# Designing a helical minibinder against a cyanobacterial ester cyclase

This site poses a mixed chemical problem: much of its surface is greasy, but it runs across loops whose backbone groups need hydrogen bonds, whether from water or from a partner. The target is an ester cyclase from Cyanophyceae, and the binder is a 67-residue miniprotein with two main helices.

Target sequence: MPSEQNKSIVLQMYKFFDEGDLAAVQEFLAPNFVAHIPGATESLNRKAFIQSVLGVFRSAFPNGSHQFEDVIAEGDRVVTRGIFSGTHRGELQGIPPTNKQIIIPFFHIDRIVDDQLVEHWGQSDLLGLMQQVGIIYLPSAGLIFRKLSWVIATSINKRLG

Starting binder: DNDKEKKKRKEIVKKLKELQKKLKDLIKKLDEILDDGDIDPDEVKKIIEEIYKIMYEQYELVQQLFF

Predicted complex (target, then binder):
């Protein structure tokens, strides 16, 4: 079945990534491969994706691994959803190792042609990652909303008193 | 190029740490205003707007860090 073969190709590529075998990963990527960066308009070619995304994560999280929760294929596309987890033991884009455990959810869409990935869309919780390694603070919308609701209620009470 | 980009990443990380502290301070200030009981709605609005501005700036800097 083409869809089952496409799932197997994508999962095998991520397995080699988790094993640290980026040379094997490169063999799964077509020469004209394009990866789309979350929230940006510029895309990455095969070389840049391997060096600037995969290499960075391999170095920063040597024990990093993917746990897949959903794998869905239709046509030439495979959607994977899951958790990437590891320990921050290497430099991450200028951040020295913190030894903190990280758990970040991800969604990937991979398009397959001739048994190779030709296009990748990835979205992961990079803000959550930065918070987990201790670089940023993200107050939740719920926290802010609860404080705003308290302000409104207190202001109404003051006017009535 | 590579050295220039490494310096840029370090400056971004430094800025992110500064924003982290400012956000925590703003949340604390908001809590102090709520505890005071004499709430100025315009002051609270300004603090919440600054919180969202900084959260967006953190998002933009994180994108630059990984791009």
């Amino acid at each position: 079945m083409p869809s089952e073969q496409n799932k197997s190709i994508v999962l095998q590529m991520y397995k080699f990534f988790d094993e640290g075998d980026l040379a094997a990963v490169q063999e799964f990527l077509a020469p004209n491969f394009v990866a789309h960066i979350p929230g940006a308009t510029e895309s990455l070619n095969r070389k840049a994706f391997i060096q600037s995304v995969l290499g960075v994560f391999r170095s920063a999280f040597p024990n990093g691994s993917h746990q897949f929760e959903d794998v869905i294929a239709e046509g030439d596309r495979v959607v994977t959803r899951g958790i990437f987890s590891g320990t921050h033991r290497g430099e991450l884009q200028g951040i020295p190792p913190t030894n903190k455990q990280i758990i970040i959810p991800f969604f990937h869409i991979d398009r397959i042609v001739d048994d190779q990935l030709v296009e990748h869309w990835g979205q992961s919780d990079l803000l959550g990652l930065m918070q987990q390694v201790g670089i940023i603070y993200l107050p939740s919308a719920g926290l802010i909303f609860r404080k705003l609701s308290w302000v409104i209620a207190t202001s109404i009470n003051k006017r009535l008193g | 190029d590579n050295d220039k980009e490494k310096k840029k990443r370090k400056e971004i990380v430094k800025k992110l740490k500064e924003l982290q502290k400012k956000l925590k301070d703003l949340i604390k200030k908001l809590d102090e205003i709520l505890d005071d009981g004499d709430i100025d709605p315009d002051e609270v609005k300004k603090i919440i707007e600054e919180i969202y501005k900084i959260m967006y700036e953190q998002y933009e800097l994180v994108q630059q860090l990984f791009f």

All structures and changes in binding here come from computation, not experiment. Each candidate is made from the best design so far, the incumbent, and compared with it.

## 1. Q58->L

Binder Q58, in helix 2, rests against target I136 and hydrogen-bonds to the backbone of Y137. Predicted affinity decreases, so the starting design stays. Leucine only grazes I136 and L138, and binder Q20 trades its bonds to the G134 and I136 backbone for one to Y137. The likely cost is giving up a hydrogen bond without gaining good packing.

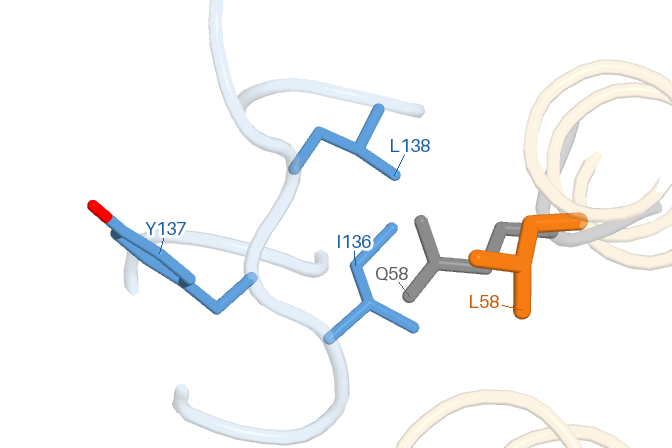
Q58->L near I136, Y137 and L138, with the old side chain gray, the new one orange and target residues blue. The close-ups each come from a single predicted structure, whose polar contacts are dashed; the description keeps to bonds found in a majority of the models.

## 2. V44->A and I48->V

In helix 2, binder V44 touches target V151, and I48 touches L148. Predicted affinity is essentially unchanged, and neither mutation is kept. Both smaller side chains still reach their partners, which suggests this hydrophobic patch tolerates some trimming.

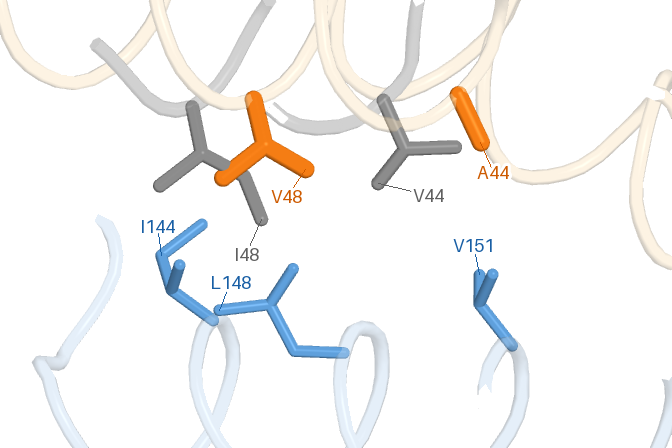
V44->A and I48->V beside target I144, L148 and V151.

## 3. V13->L, Q58->M and Q63->Y

Binder V13, in helix 1, meets target I95. In helix 2, Q58 bonds to the Y137 backbone and Q63 skims P38 and G39. Predicted affinity holds steady, as does the incumbent.

L13 adds G94, while Y63 bonds to target Q123 and leans on L126. M58 loses the backbone bond but, unlike leucine, settles against I136 and L138. Better packing may offset the lost bond, though the contributions cannot be separated.

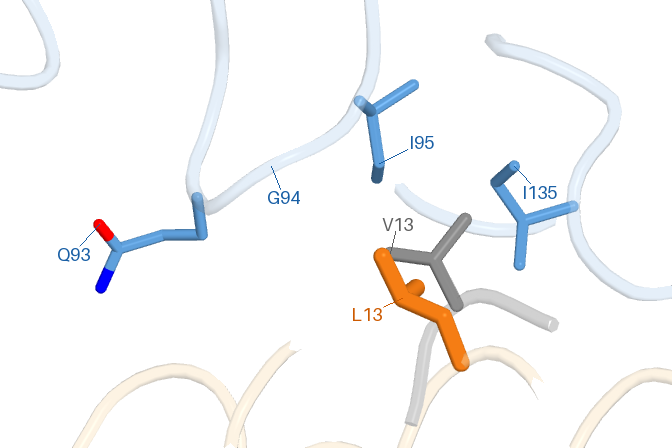
V13->L with target Q93, G94, I95 and I135.

## 4. L16->Y, K24->L and L65->F

In helix 1, binder L16 lies against target I135 and I136, and K24 against Y137. L65, in helix 2, touches Q93 and bonds to it through its own backbone. Predicted affinity decreases sharply, and the set is dropped. The model finds no reliable binding arrangement, so there are no new contacts to read. Aromatic rings may crowd the space the leucines filled, but that is a guess.

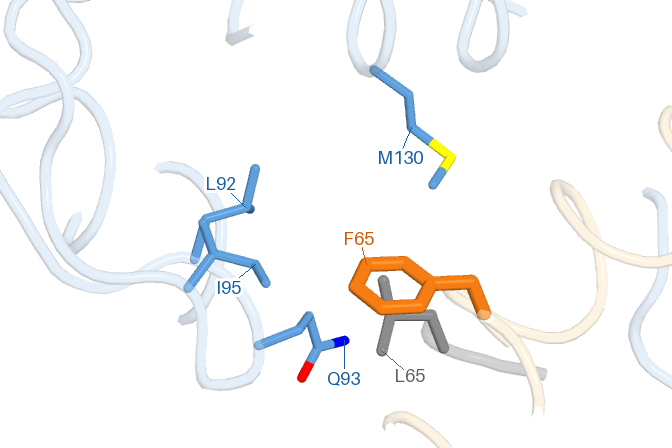
L65->F with target L92, Q93, I95 and M130.

## 5. Y59->T

Binder Y59, in helix 2, contacts target L127. There is no real change in predicted affinity, and tyrosine stays. Threonine still reaches L127, although binder V62 loses L126. The ring appears dispensable.

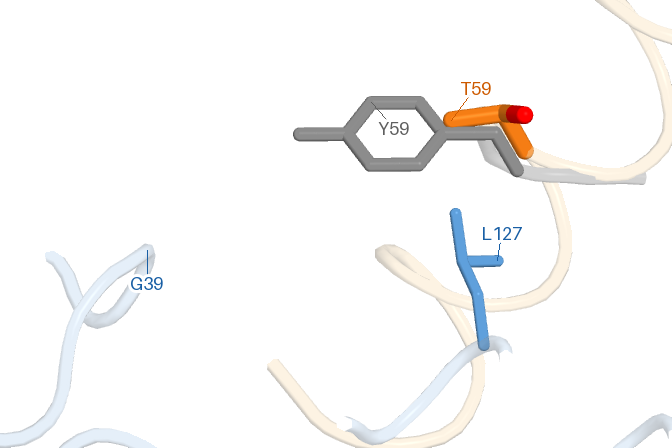
Y59->T near target G39 and L127.

## 6. L34->V and V44->A

Binder L34, in the loop between the helices, touches target K147, W150 and V151, while V44 touches V151. Predicted affinity stays level, and the pair is not adopted. V34 retains only W150, and A44 still meets V151, so the lost contacts probably contribute little.

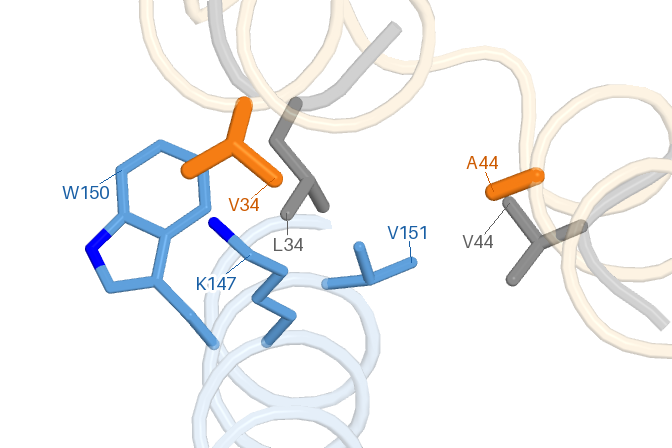
L34->V and V44->A beside target K147, W150 and V151.

## 7. R9->S and I48->Y

Binder R9, in helix 1, lies against target Q93, and I48 against L148. The incumbent stands, with predicted affinity about the same. Serine hardly reaches Q93, whereas Y48 spreads over I144, K147 and L148 and bonds to the I144 and L148 backbone. Either gain and loss cancel, or neither matters much.

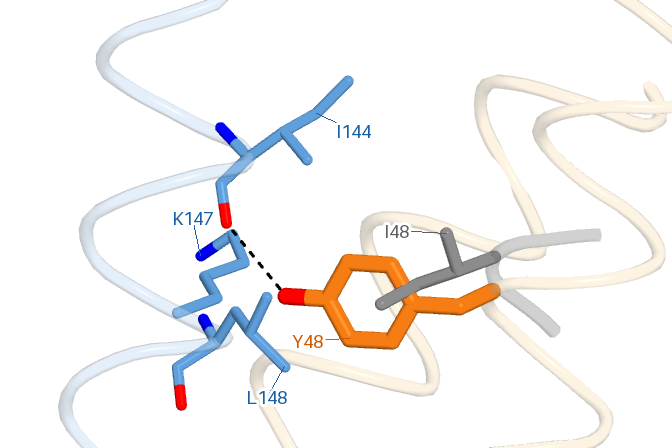
I48->Y with target I144, K147 and L148.

## 8. F67->Q

The binder's last residue, F67, sits against target I37 and A40. Predicted affinity increases, making this the new incumbent. Glutamine only brushes G39 and T41, and binder V13 picks up G94, a contact also seen in neutral candidates. The contacts do not explain the gain; perhaps a polar residue suits a chain end that can stay in water.

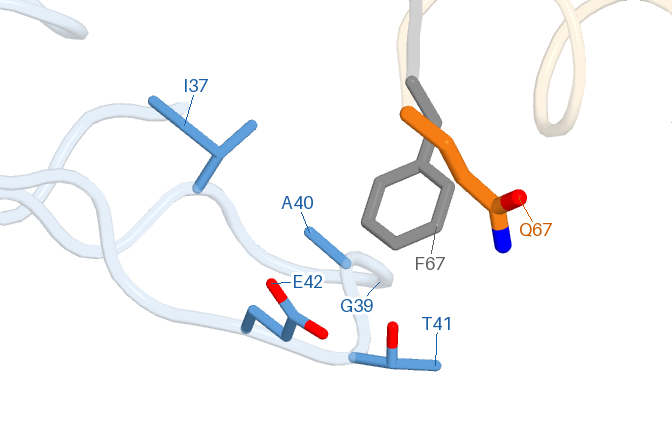
F67->Q near target I37, G39, A40, T41 and E42.

## 9. R9->H and L34->V

In this incumbent, binder R9 touches target Q93, and L34 touches only W150. Predicted affinity increases again, and both mutations join Q67. H9 and V34 keep the same partners, so the contacts offer no explanation. Shorter side chains may give up less freedom on binding, but neither mutation is tested alone.

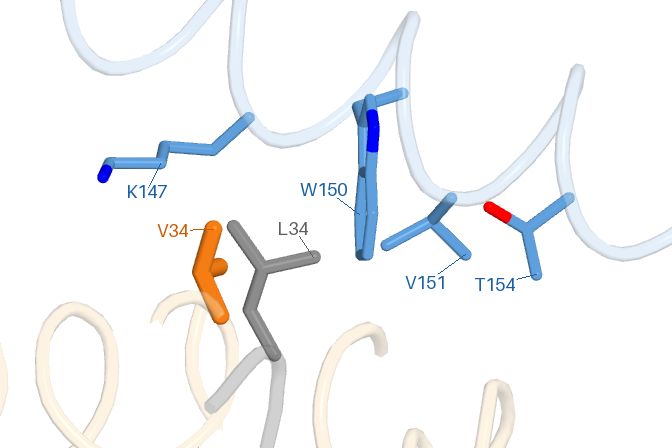
L34->V with target K147, W150, V151 and T154.

## 10. L23->K and I48->V

Binder L23, in helix 1, nestles against target Y137 and P139, and I48 touches L148. A large decrease in predicted affinity rules the pair out.

K23 bonds to the Y137 backbone but loses the packing, binder K24 also leaves Y137, and V48 shifts to I144. Since I48->V was tolerated in candidate 2, lysine is the stronger suspect. A charged group is probably a poor substitute for leucine against these rings.

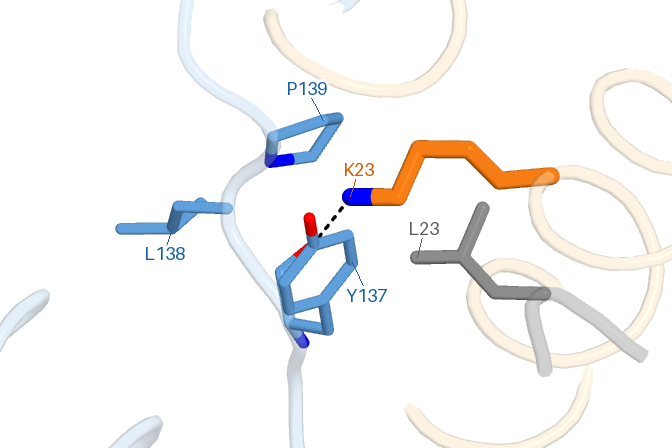
L23->K beside target Y137, L138 and P139.

## 11. K24->N and I39->P

Binder K24 lies along target Y137, and I39, in the connecting loop, now only grazes K158. Predicted affinity hardly moves, so nothing is carried forward. P39 reaches W150 and V151, while N24 all but leaves Y137 and binder Q20 loses its bond to G134. Gains in the loop may balance losses in helix 1.

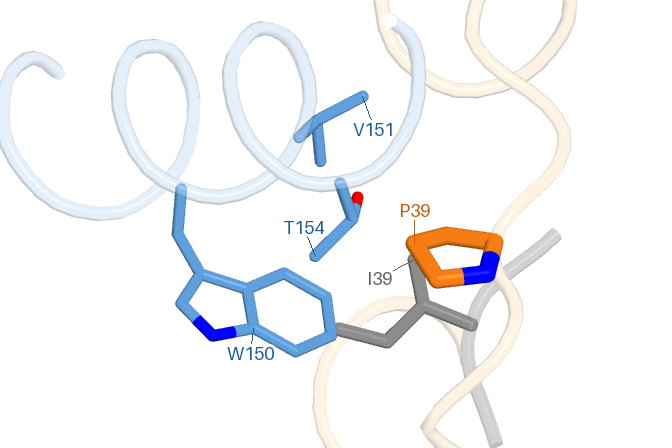
I39->P with target W150, V151 and T154.

## 12. L16->E and Q58->E

Binder L16 covers target I135 and I136, and Q58 touches I136 while bonding to the Y137 backbone. Predicted affinity decreases steeply, and both are discarded. No dependable complex emerges. Plausibly, burying carboxylates beside isoleucines costs too much in lost hydration, and glutamate also lacks glutamine's side-chain hydrogen-bond donor.

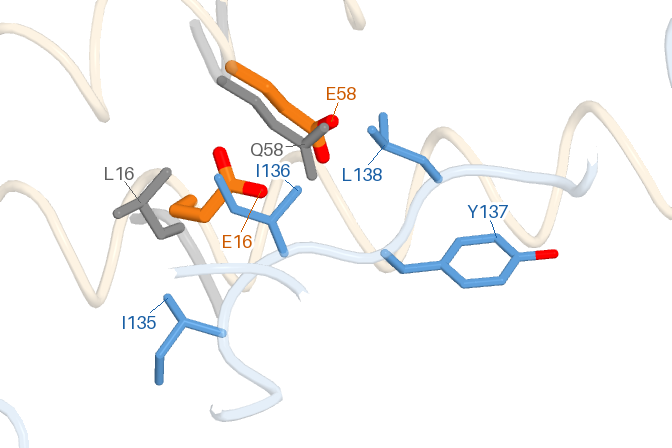
Q58->E and L16->E near target I135, I136, Y137 and L138.

## 13. K17->L, I48->F and L65->Y

Binder K17, in helix 1, touches target I135, I48 touches L148, and L65 engages Q93. The result is a large decrease in predicted affinity, leaving the incumbent in place.

L17 and F48 keep their partners. Y65 bonds to the L92 and Q93 backbone and reaches M130, but binder Q58 loses I136, V62 loses L126 and F66 loses Q93. A ring at 65 may displace helix 2. That would fit candidate 4, though neither candidate isolates it.

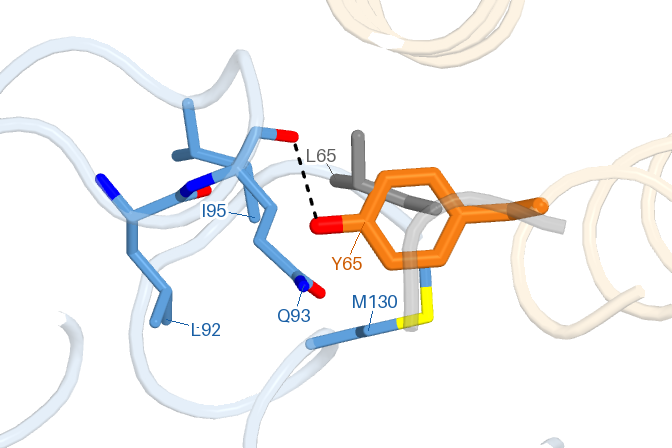
L65->Y with target L92, Q93, I95 and M130.

## 14. I27->E, I39->P and Y52->F

Binder I27, in helix 1, touches target P139, I39 skims K158, and Y52, in helix 2, touches I144. Predicted affinity increases, and all three enter the incumbent.

E27 keeps P139, lies against Y137, and hydrogen-bonds to both Y137 and the S140 backbone. P39 meets W150, and F52 keeps I144. Binder L30 and D31 gain L143, while D31 loses its salt bridge to K147. A carboxylate with polar partners is an appealing explanation, but proline may also stiffen the loop, and the credit cannot be divided.

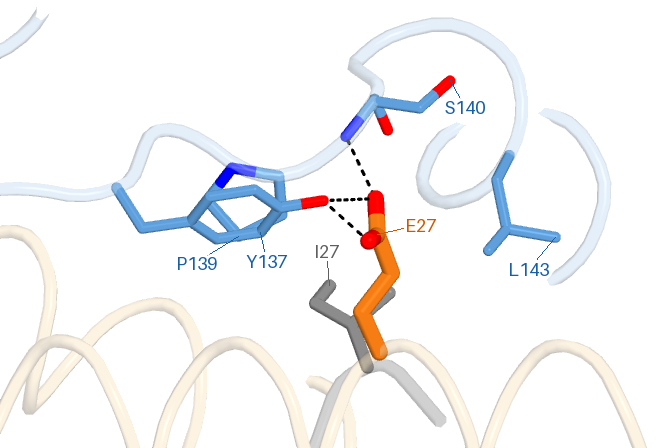
I27->E beside target Y137, P139, S140 and L143.

## 15. V44->A

Binder V44 now touches target W150 and V151. Predicted affinity is little changed, and valine remains. Alanine makes only glancing contact with L148 and V151. The salt bridge from binder D31 to K147 returns, while E27's bond to S140 and the L143 contacts go, suggesting that this region has comparable alternative arrangements.

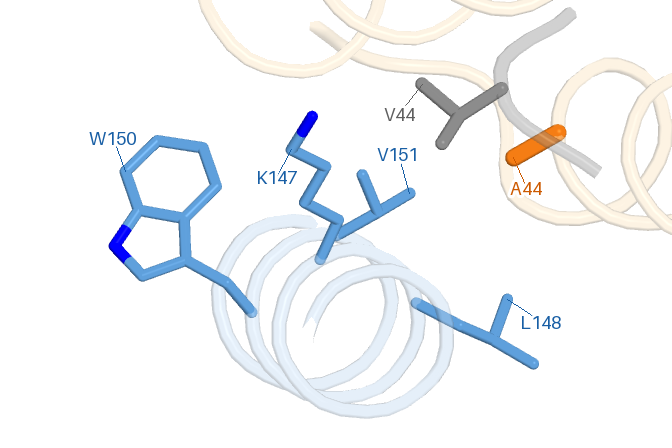
V44->A with target K147, L148, W150 and V151.

## 16. K6->R, D31->N and P41->A

In helix 1, binder K6 has no persistent target partner and D31 touches L143. P41, early in helix 2, meets W150 and T154. With predicted affinity flat, the incumbent is retained. R6 brushes E91, N31 keeps L143, A41 only skims V151, and binder D35 gains K147. Neither the charge at 31 nor the ring at 41 seems essential.

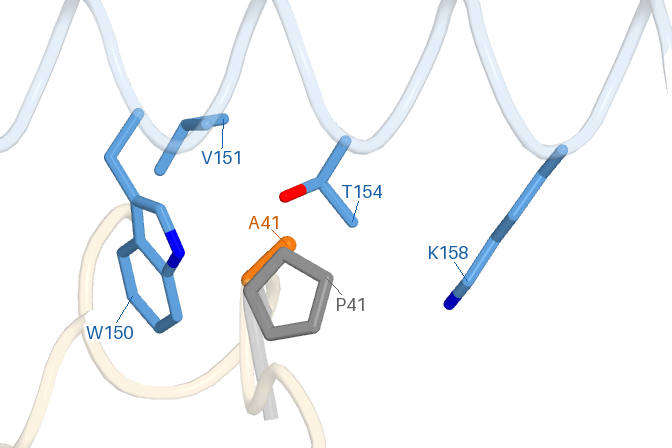
P41->A near target W150, V151, T154 and K158.

## 17. V13->A, Q20->E and I48->V

Binder V13 contacts target G94, I95 and I135. Q20, also in helix 1, bonds to the G134 and I136 backbone and touches I136 and Y137, while I48 meets K147 and L148. Predicted affinity decreases heavily, and the set is rejected.

A13 scarcely reaches G94 and I95, E20 retains only Y137 packing, and V48 touches I144 and L148. A carboxylate cannot donate to backbone carbonyls, which may explain the lost bonds. Trimming V13 could hurt too, and so could I48->V in this background.

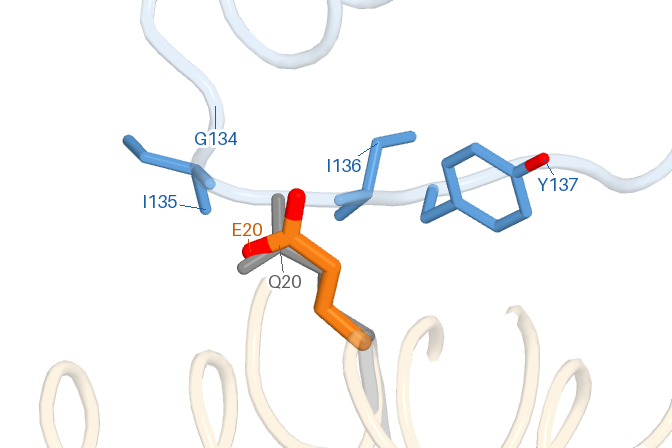
Q20->E with target G134, I135, I136 and Y137.

## What this target wants from a binder

The best design is candidate 14, carrying R9->H, I27->E, L34->V, I39->P, Y52->F and F67->Q. Its predicted affinity is far above that of the start, and its interface is modelled with confidence.

Final binder: DNDKEKKKHKEIVKKLKELQKKLKDLEKKLDEIVDDGDPDPDEVKKIIEEIFKIMYEQYELVQQLFQ

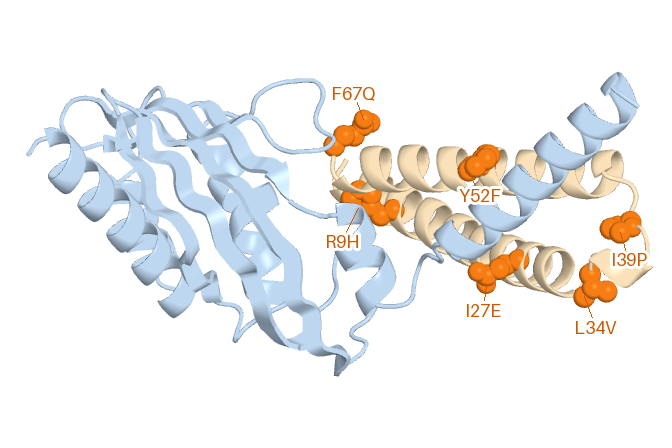
The final complex, with the target pale blue, the binder pale orange and side chains that differ from the start as orange spheres.

The predictions favor a close, mixed fit to the target loop from G134 to S140. That means aliphatic side chains at binder 13, 16 and 23 against I95, I135, I136, Y137 and P139, with glutamines at 20 and 58 to satisfy the backbone. Glutamate fits at 27, where it finds polar partners.

At the end of helix 2, binder L65 engages target Q93, while the unvaried V62 and F66 cover L126 and M130. The target helix around I144 to V151 accepts hydrophobic contacts from binder 39, 44, 48 and 52, with apparent latitude in size at 44 and 48. At 67, glutamine is favored over phenylalanine.

The predictions argue against leucine at 58, charges at 16, 20, 23 or 58, aromatic rings at 16 or 65, and alanine at 13. Only the first is tested alone, so the rest are warnings drawn from combined mutations.